The site on the YopX domain-containing protein of Listeria booriae posed a mixed chemical problem. Acidic side chains and loop backbone lay beside aliphatic and aromatic groups, so a nanobody (VHH) had to cover nonpolar surface while replacing the hydrogen bonds that polar groups would otherwise make with water.

Target sequence: MKTSEYEEIRKNEGDRYEFKYKGFDCKIIRIEPSTNGHLCGYVAIPWESKLHGISIPEIEGKYDIHTHGGITYAEFERDNQYWLGFDCAHAGDLIPTFKYFYNSGETYRDMEYVKKNLMLMVDSIIEVGVR

Starting nanobody: QVQLVESGGGLVQAGGSLTLSCVASGRTRNVEVIGWFRQAPGKEREFVAAIGLKPVGTNYADSVKGRFTISRDDAKNTVYLQMNSLKPEETAVYYCAAAHSYFLFSLEKRYHYWGQGTQVTVSS

All structures and outcomes here were computed, and none came from a binding measurement. Residues were numbered sequentially along each chain, not by an antibody scheme.

## Mutant 1: position 100

Changing H to N at position 100, in CDR3, improved predicted binding over the starting design. Histidine had hydrogen-bonded to target E60 and rested against E60 and G70. Asparagine gave up that packing but kept the E60 bond and a main-chain bond to target H90, and it added a hydrogen bond to the backbone of target I71. Binder N30 also settled against target G70. The compact amide probably suited this polar spot better than a ring, and the mutant became the running best.

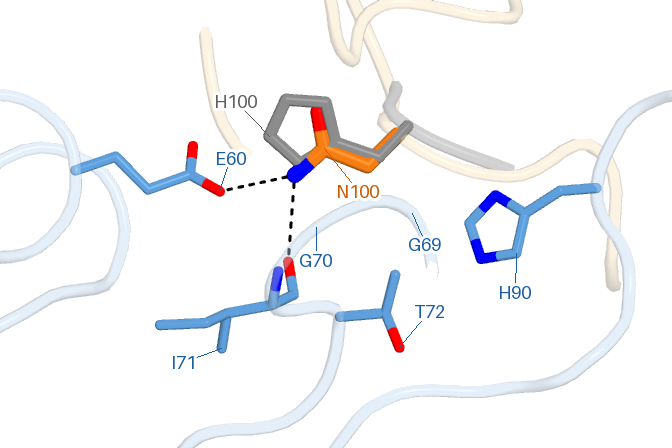
H to N at position 100 near target E60, I71 and H90, with the old side chain gray, the new one orange and target residues blue. Throughout, dashed lines are the polar contacts of just the one model drawn; the description keeps to bonds found in a majority of the models.

## Mutant 2: positions 107 and 112

The predicted effect of L to S at position 107 with H to Y at position 112, both in CDR3, was negative. Neither residue at 107 held a lasting target contact. Tyrosine retained histidine's packing against target I56 and P57, and also met T72 and bonded to its backbone. These contacts did not explain the loss, and the pair was dropped.

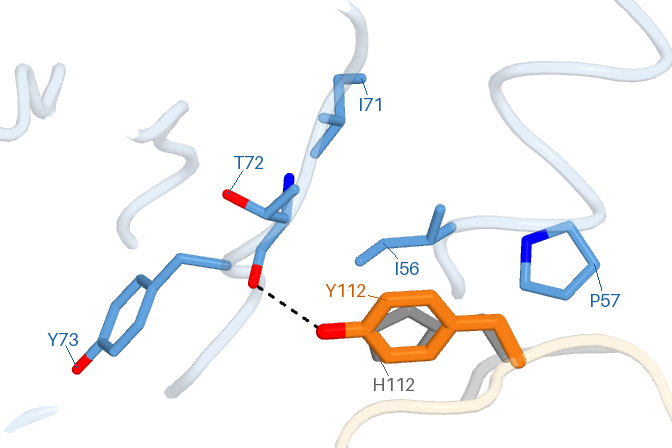
H to Y at position 112, with target I56, P57 and T72.

## Mutant 3: positions 102 and 113

Combining Y to K at position 102 and Y to Q at position 113, in CDR3, gave a large predicted loss. In the running best, binder Y102 lay against target H90 and A91, while binder Y113 covered target P57 and hydrogen-bonded to E60. The mutant could not be placed reliably. Replacing rings with flexible polar chains plausibly removed useful packing, though neither mutation was isolated.

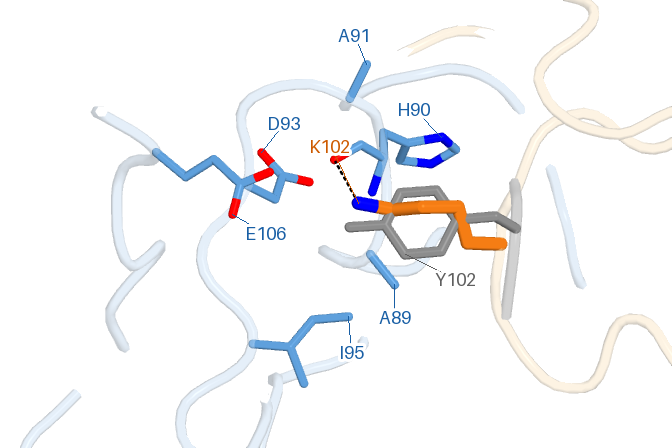
Y to K at position 102, with target A89, H90 and A91.

## Mutant 4: positions 30 and 32

In CDR1, N to Q at position 30 with E to T at position 32 greatly reduced predicted binding. Binder N30 had rested on target G69 and G70, and binder E32 had hydrogen-bonded to target H90 and the A91 backbone. No dependable complex emerged. Threonine may have been too short to replace glutamate, but the longer amide at 30 could also have contributed.

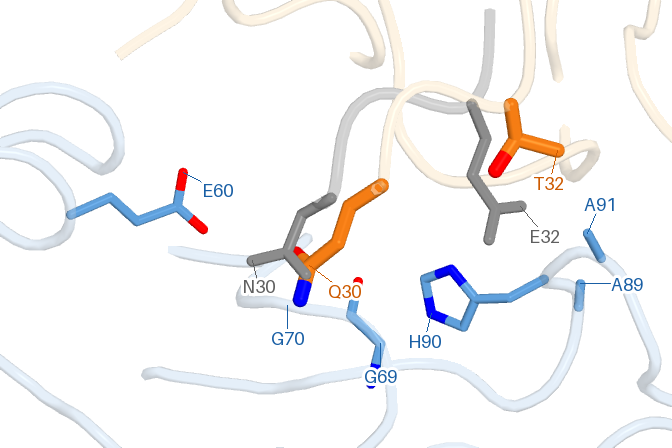
N to Q at position 30 and E to T at position 32, with target G69, G70, H90 and A91.

## Mutant 5: position 103

The mutation F to I at position 103, in CDR3, was expected to hurt binding. Phenylalanine had lain across target I31 and H38, whereas isoleucine met A89 instead, and binder Y102 lost its packing against target H90. A branched aliphatic chain apparently lacked the reach and flat face of the ring.

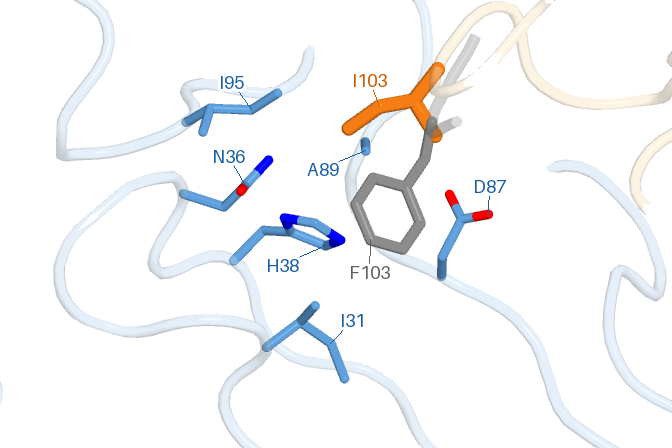
F to I at position 103, with target I31, H38 and A89.

## Mutant 6: positions 101 and 113

With S to F at position 101 and Y to L at position 113, predicted binding was sharply reduced. The CDR3 serine had hydrogen-bonded to target D87 and the A89 backbone, and the tyrosine to target E60. Neither replacement side chain could form such bonds, and phenylalanine added considerable bulk. The mutant's placement was too uncertain to show which mattered.

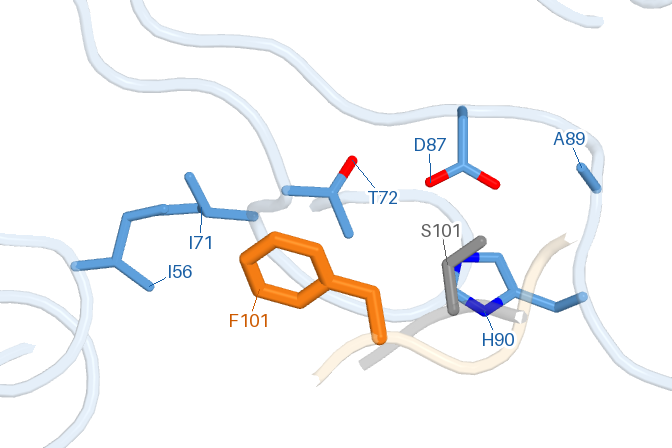
S to F at position 101, with target D87 and A89.

## Mutant 7: position 103

Changing F to G at position 103 produced a predicted loss. The ring's packing against target I31 and H38 gave way to glancing contact with N36, H38, A89 and I95. Elsewhere, binder E32 and K54 gained packing against target A91, binder P55 moved from target A91 to F101, and binder N30 left target G69 and G70. The rearrangement seemingly failed to make up for the missing ring.

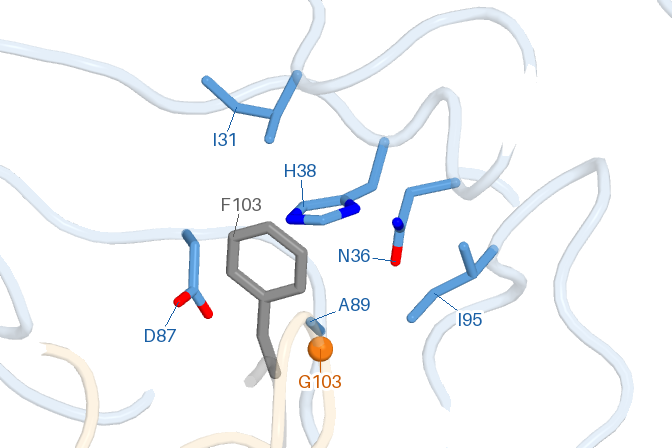
F to G at position 103, with target I31, N36 and H38.

## Mutant 8: positions 30 and 103

Together, N to H at position 30 and F to Y at position 103 had a positive predicted effect. Histidine stayed against target G69 and G70 and added a hydrogen bond to the G69 backbone. Tyrosine preserved the ring contacts with target I31 and H38, extended them to N36, and hydrogen-bonded to target E32. Each added a polar partner without sacrificing packing, so either could have been responsible. Both joined N100 in the running best.

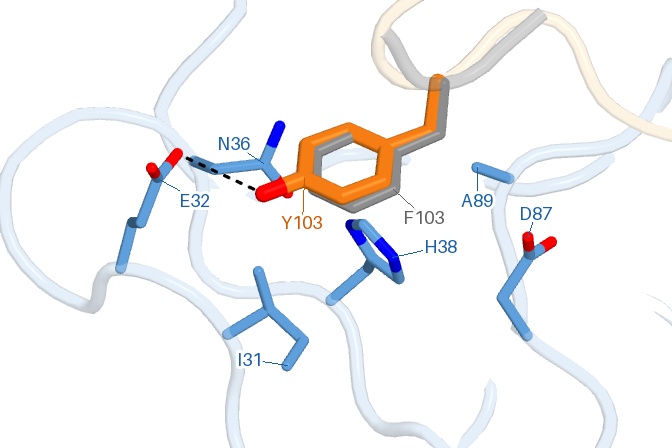
F to Y at position 103, with target I31, E32, N36 and H38.

## Mutant 9: position 100

The predicted effect of N to Y at position 100 was strongly negative. Tyrosine kept the bonds to target E60 and H90 and packed against E60, G70 and T72, but the bond to the I71 backbone disappeared. Binder S101 gained packing against target A89, while binder H112 lost target P57. Like the original histidine, this ring missed I71, suggesting that a small side chain's polar fit mattered more here than added surface.

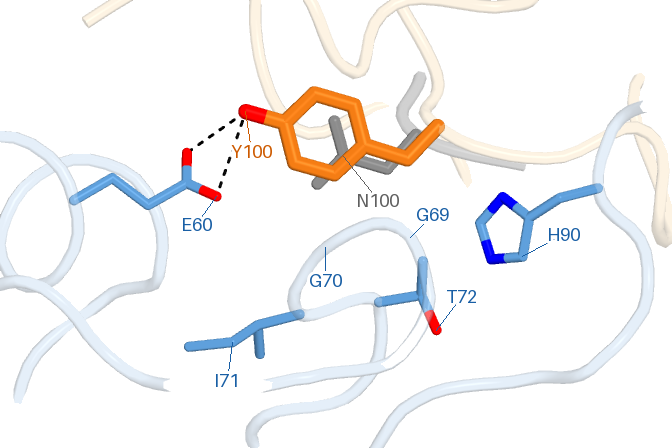
N to Y at position 100, with target E60, G70, I71 and T72.

## Mutant 10: position 55

In CDR2, P to G at position 55 gave a predicted gain and was carried into the running best. Proline had only grazed target A91, and glycine made no persistent contact, so the contacts offered no explanation. Greater backbone freedom may have let the loop settle more favorably.

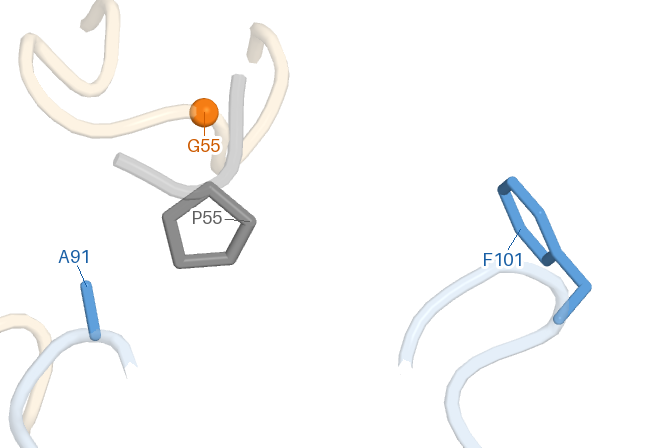
P to G at position 55, with target A91 and F101.

## Mutant 11: positions 32 and 113

Pairing E to Y at position 32 with Y to L at position 113 was expected to hurt binding severely. Binder E32 had lain against target H90 and bonded to the A91 backbone, and binder Y113 had engaged target P57 and E60. The mutant had no trustworthy bound arrangement. Lost hydrogen bonding at either position was a plausible cause.

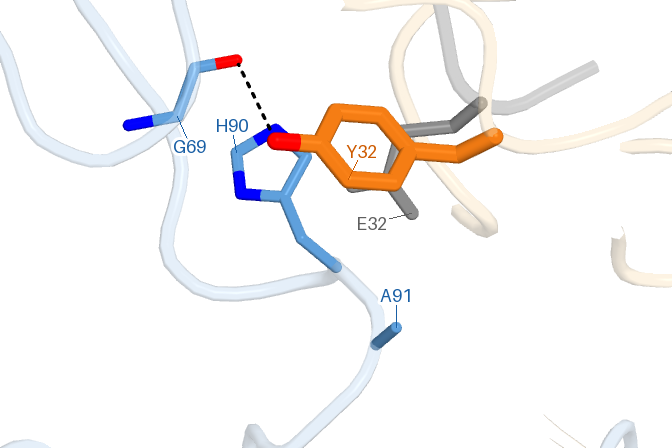
E to Y at position 32, with target G69, H90 and A91.

## Mutant 12: positions 56 and 102

With V to D at position 56 and Y to F at position 102, predicted binding was improved. In CDR2, valine had made no stable contact, and aspartate only brushed target Y102 and N103. Phenylalanine kept the main-chain bond to target A89 and the packing against H90, and traded A91 for a broader surface of target A89, I95, Y100, F101 and Y102.

Binder E32 gained a hydrogen bond to target Y102 and binder F105 met target F101, although binder R110 lost its bond to the target T72 backbone. Removing the hydroxyl perhaps let the ring sit better in nonpolar surroundings, but its effect was not separated from the aspartate's. Both mutations entered the running best.

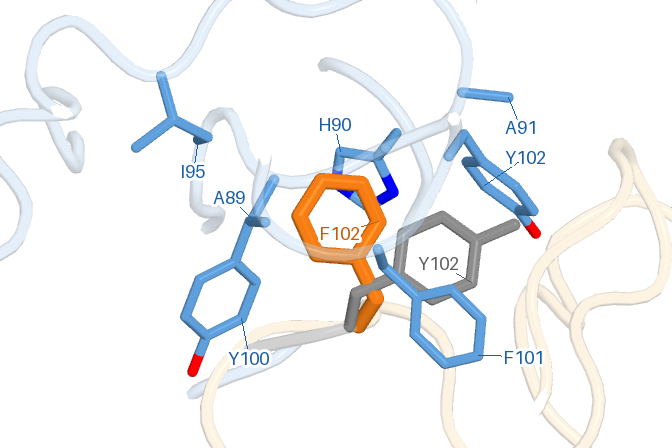
Y to F at position 102, with target H90, I95, Y100, F101 and Y102.

## Mutant 13: position 103

Changing Y to K at position 103 caused a large predicted loss. Tyrosine's contacts with target I31, E32, N36 and H38 vanished as the nanobody shifted. Lysine lay along target A89, H90 and I95, bonded to the D93 backbone and formed a salt bridge with E106. It also took over binder F102's main-chain bond to target A89. The new charge pair apparently could not compensate for displacing the loop.

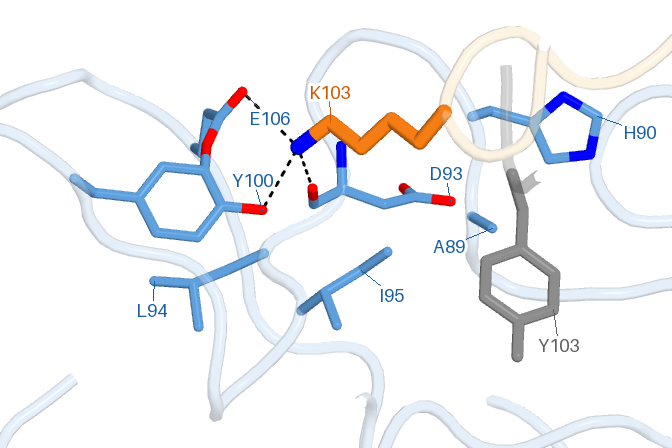
Y to K at position 103, with the old binder laid onto the new pose near target A89, D93 and E106.

## Mutant 14: position 103

The mutation Y to I at position 103 greatly reduced predicted binding. Isoleucine again reached only target A89, abandoning the tyrosine's partners. As with lysine, binder F102 lost its bond to target A89 and binder E32 its bond to target Y102, suggesting that the ring helped position other parts of the interface.

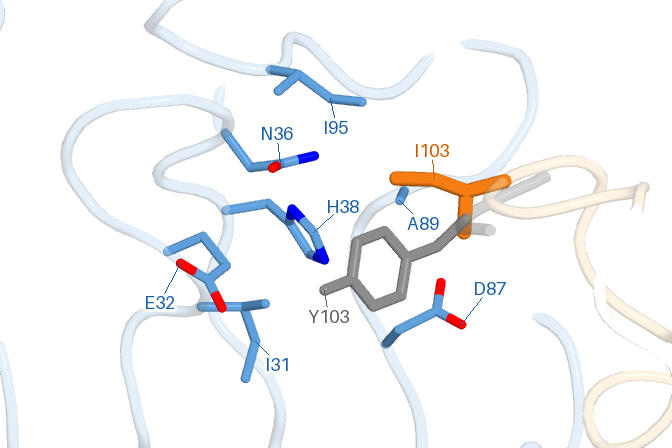
Y to I at position 103, with target I31, E32, H38 and A89.

## Mutant 15: position 110

For R to Y at position 110, in CDR3, the predicted effect was negative. Arginine had formed a salt bridge with target D87, whereas the neutral tyrosine found no lasting partner. Loss of the charge pair was the likeliest reason.

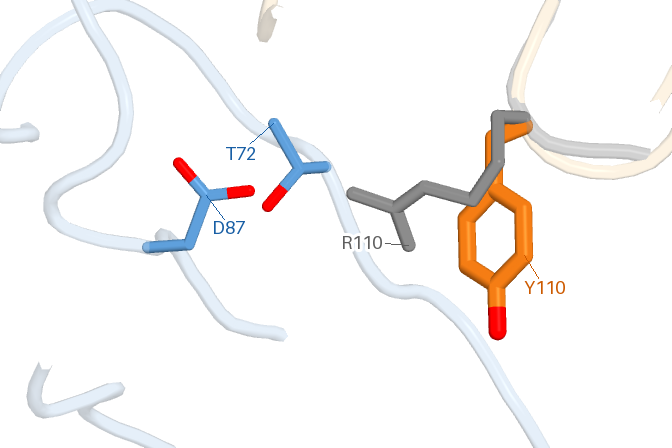
R to Y at position 110, with target T72 and D87.

## Mutant 16: positions 29 and 33

In CDR1, R to K at position 29 with V to A at position 33 gave a large predicted loss. Arginine had paired with target D64 and valine had touched target F101, but neither shorter replacement held a contact, even though lysine kept the charge. The bonds from binder E32 to target Y102 and from binder F102 to target A89 also disappeared. Reach probably mattered at one or both positions.

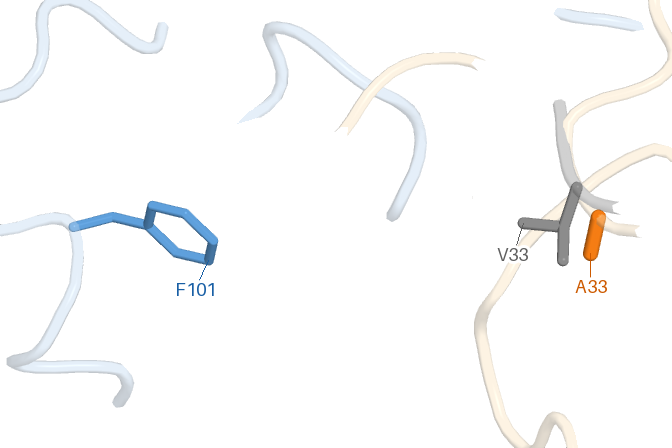
V to A at position 33, with target F101.

## Overall best and site preferences

Mutant 12 was the overall best, with a confidently modelled interface and greatly improved predicted binding over the start. It carried N to H at position 30, P to G at 55, V to D at 56, H to N at 100, Y to F at 102 and F to Y at 103.

Final nanobody: QVQLVESGGGLVQAGGSLTLSCVASGRTRHVEVIGWFRQAPGKEREFVAAIGLKGDGTNYADSVKGRFTISRDDAKNTVYLQMNSLKPEETAVYYCAAANSFYLFSLEKRYHYWGQGTQVTVSS

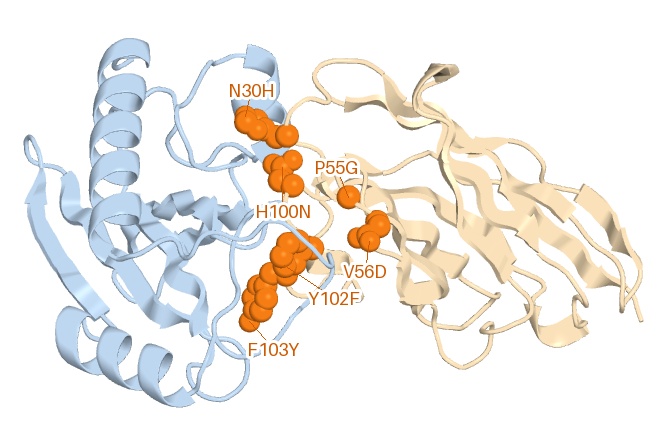
The final complex, with the target pale blue, the binder pale orange and side chains that differ from the start as orange spheres.

The predictions favored a CDR3 with small polar residues followed by rings. Binder N100 and S101 bonded to target E60, D87 and nearby backbone, F102 covered the surface around target H90 and I95, and an aromatic residue at 103 lay on target I31 and H38. Arginine at 110 complemented target D87, and glycine was preferred to proline at 55. Binder R29, H30, E32, V33 and Y113 extended the interface, although they, like positions 101 and 102, were changed only in pairs. The predictions argued against a bulky ring at 100, removing the ring at 103, and giving up established salt bridges or hydrogen bonds merely to add surface.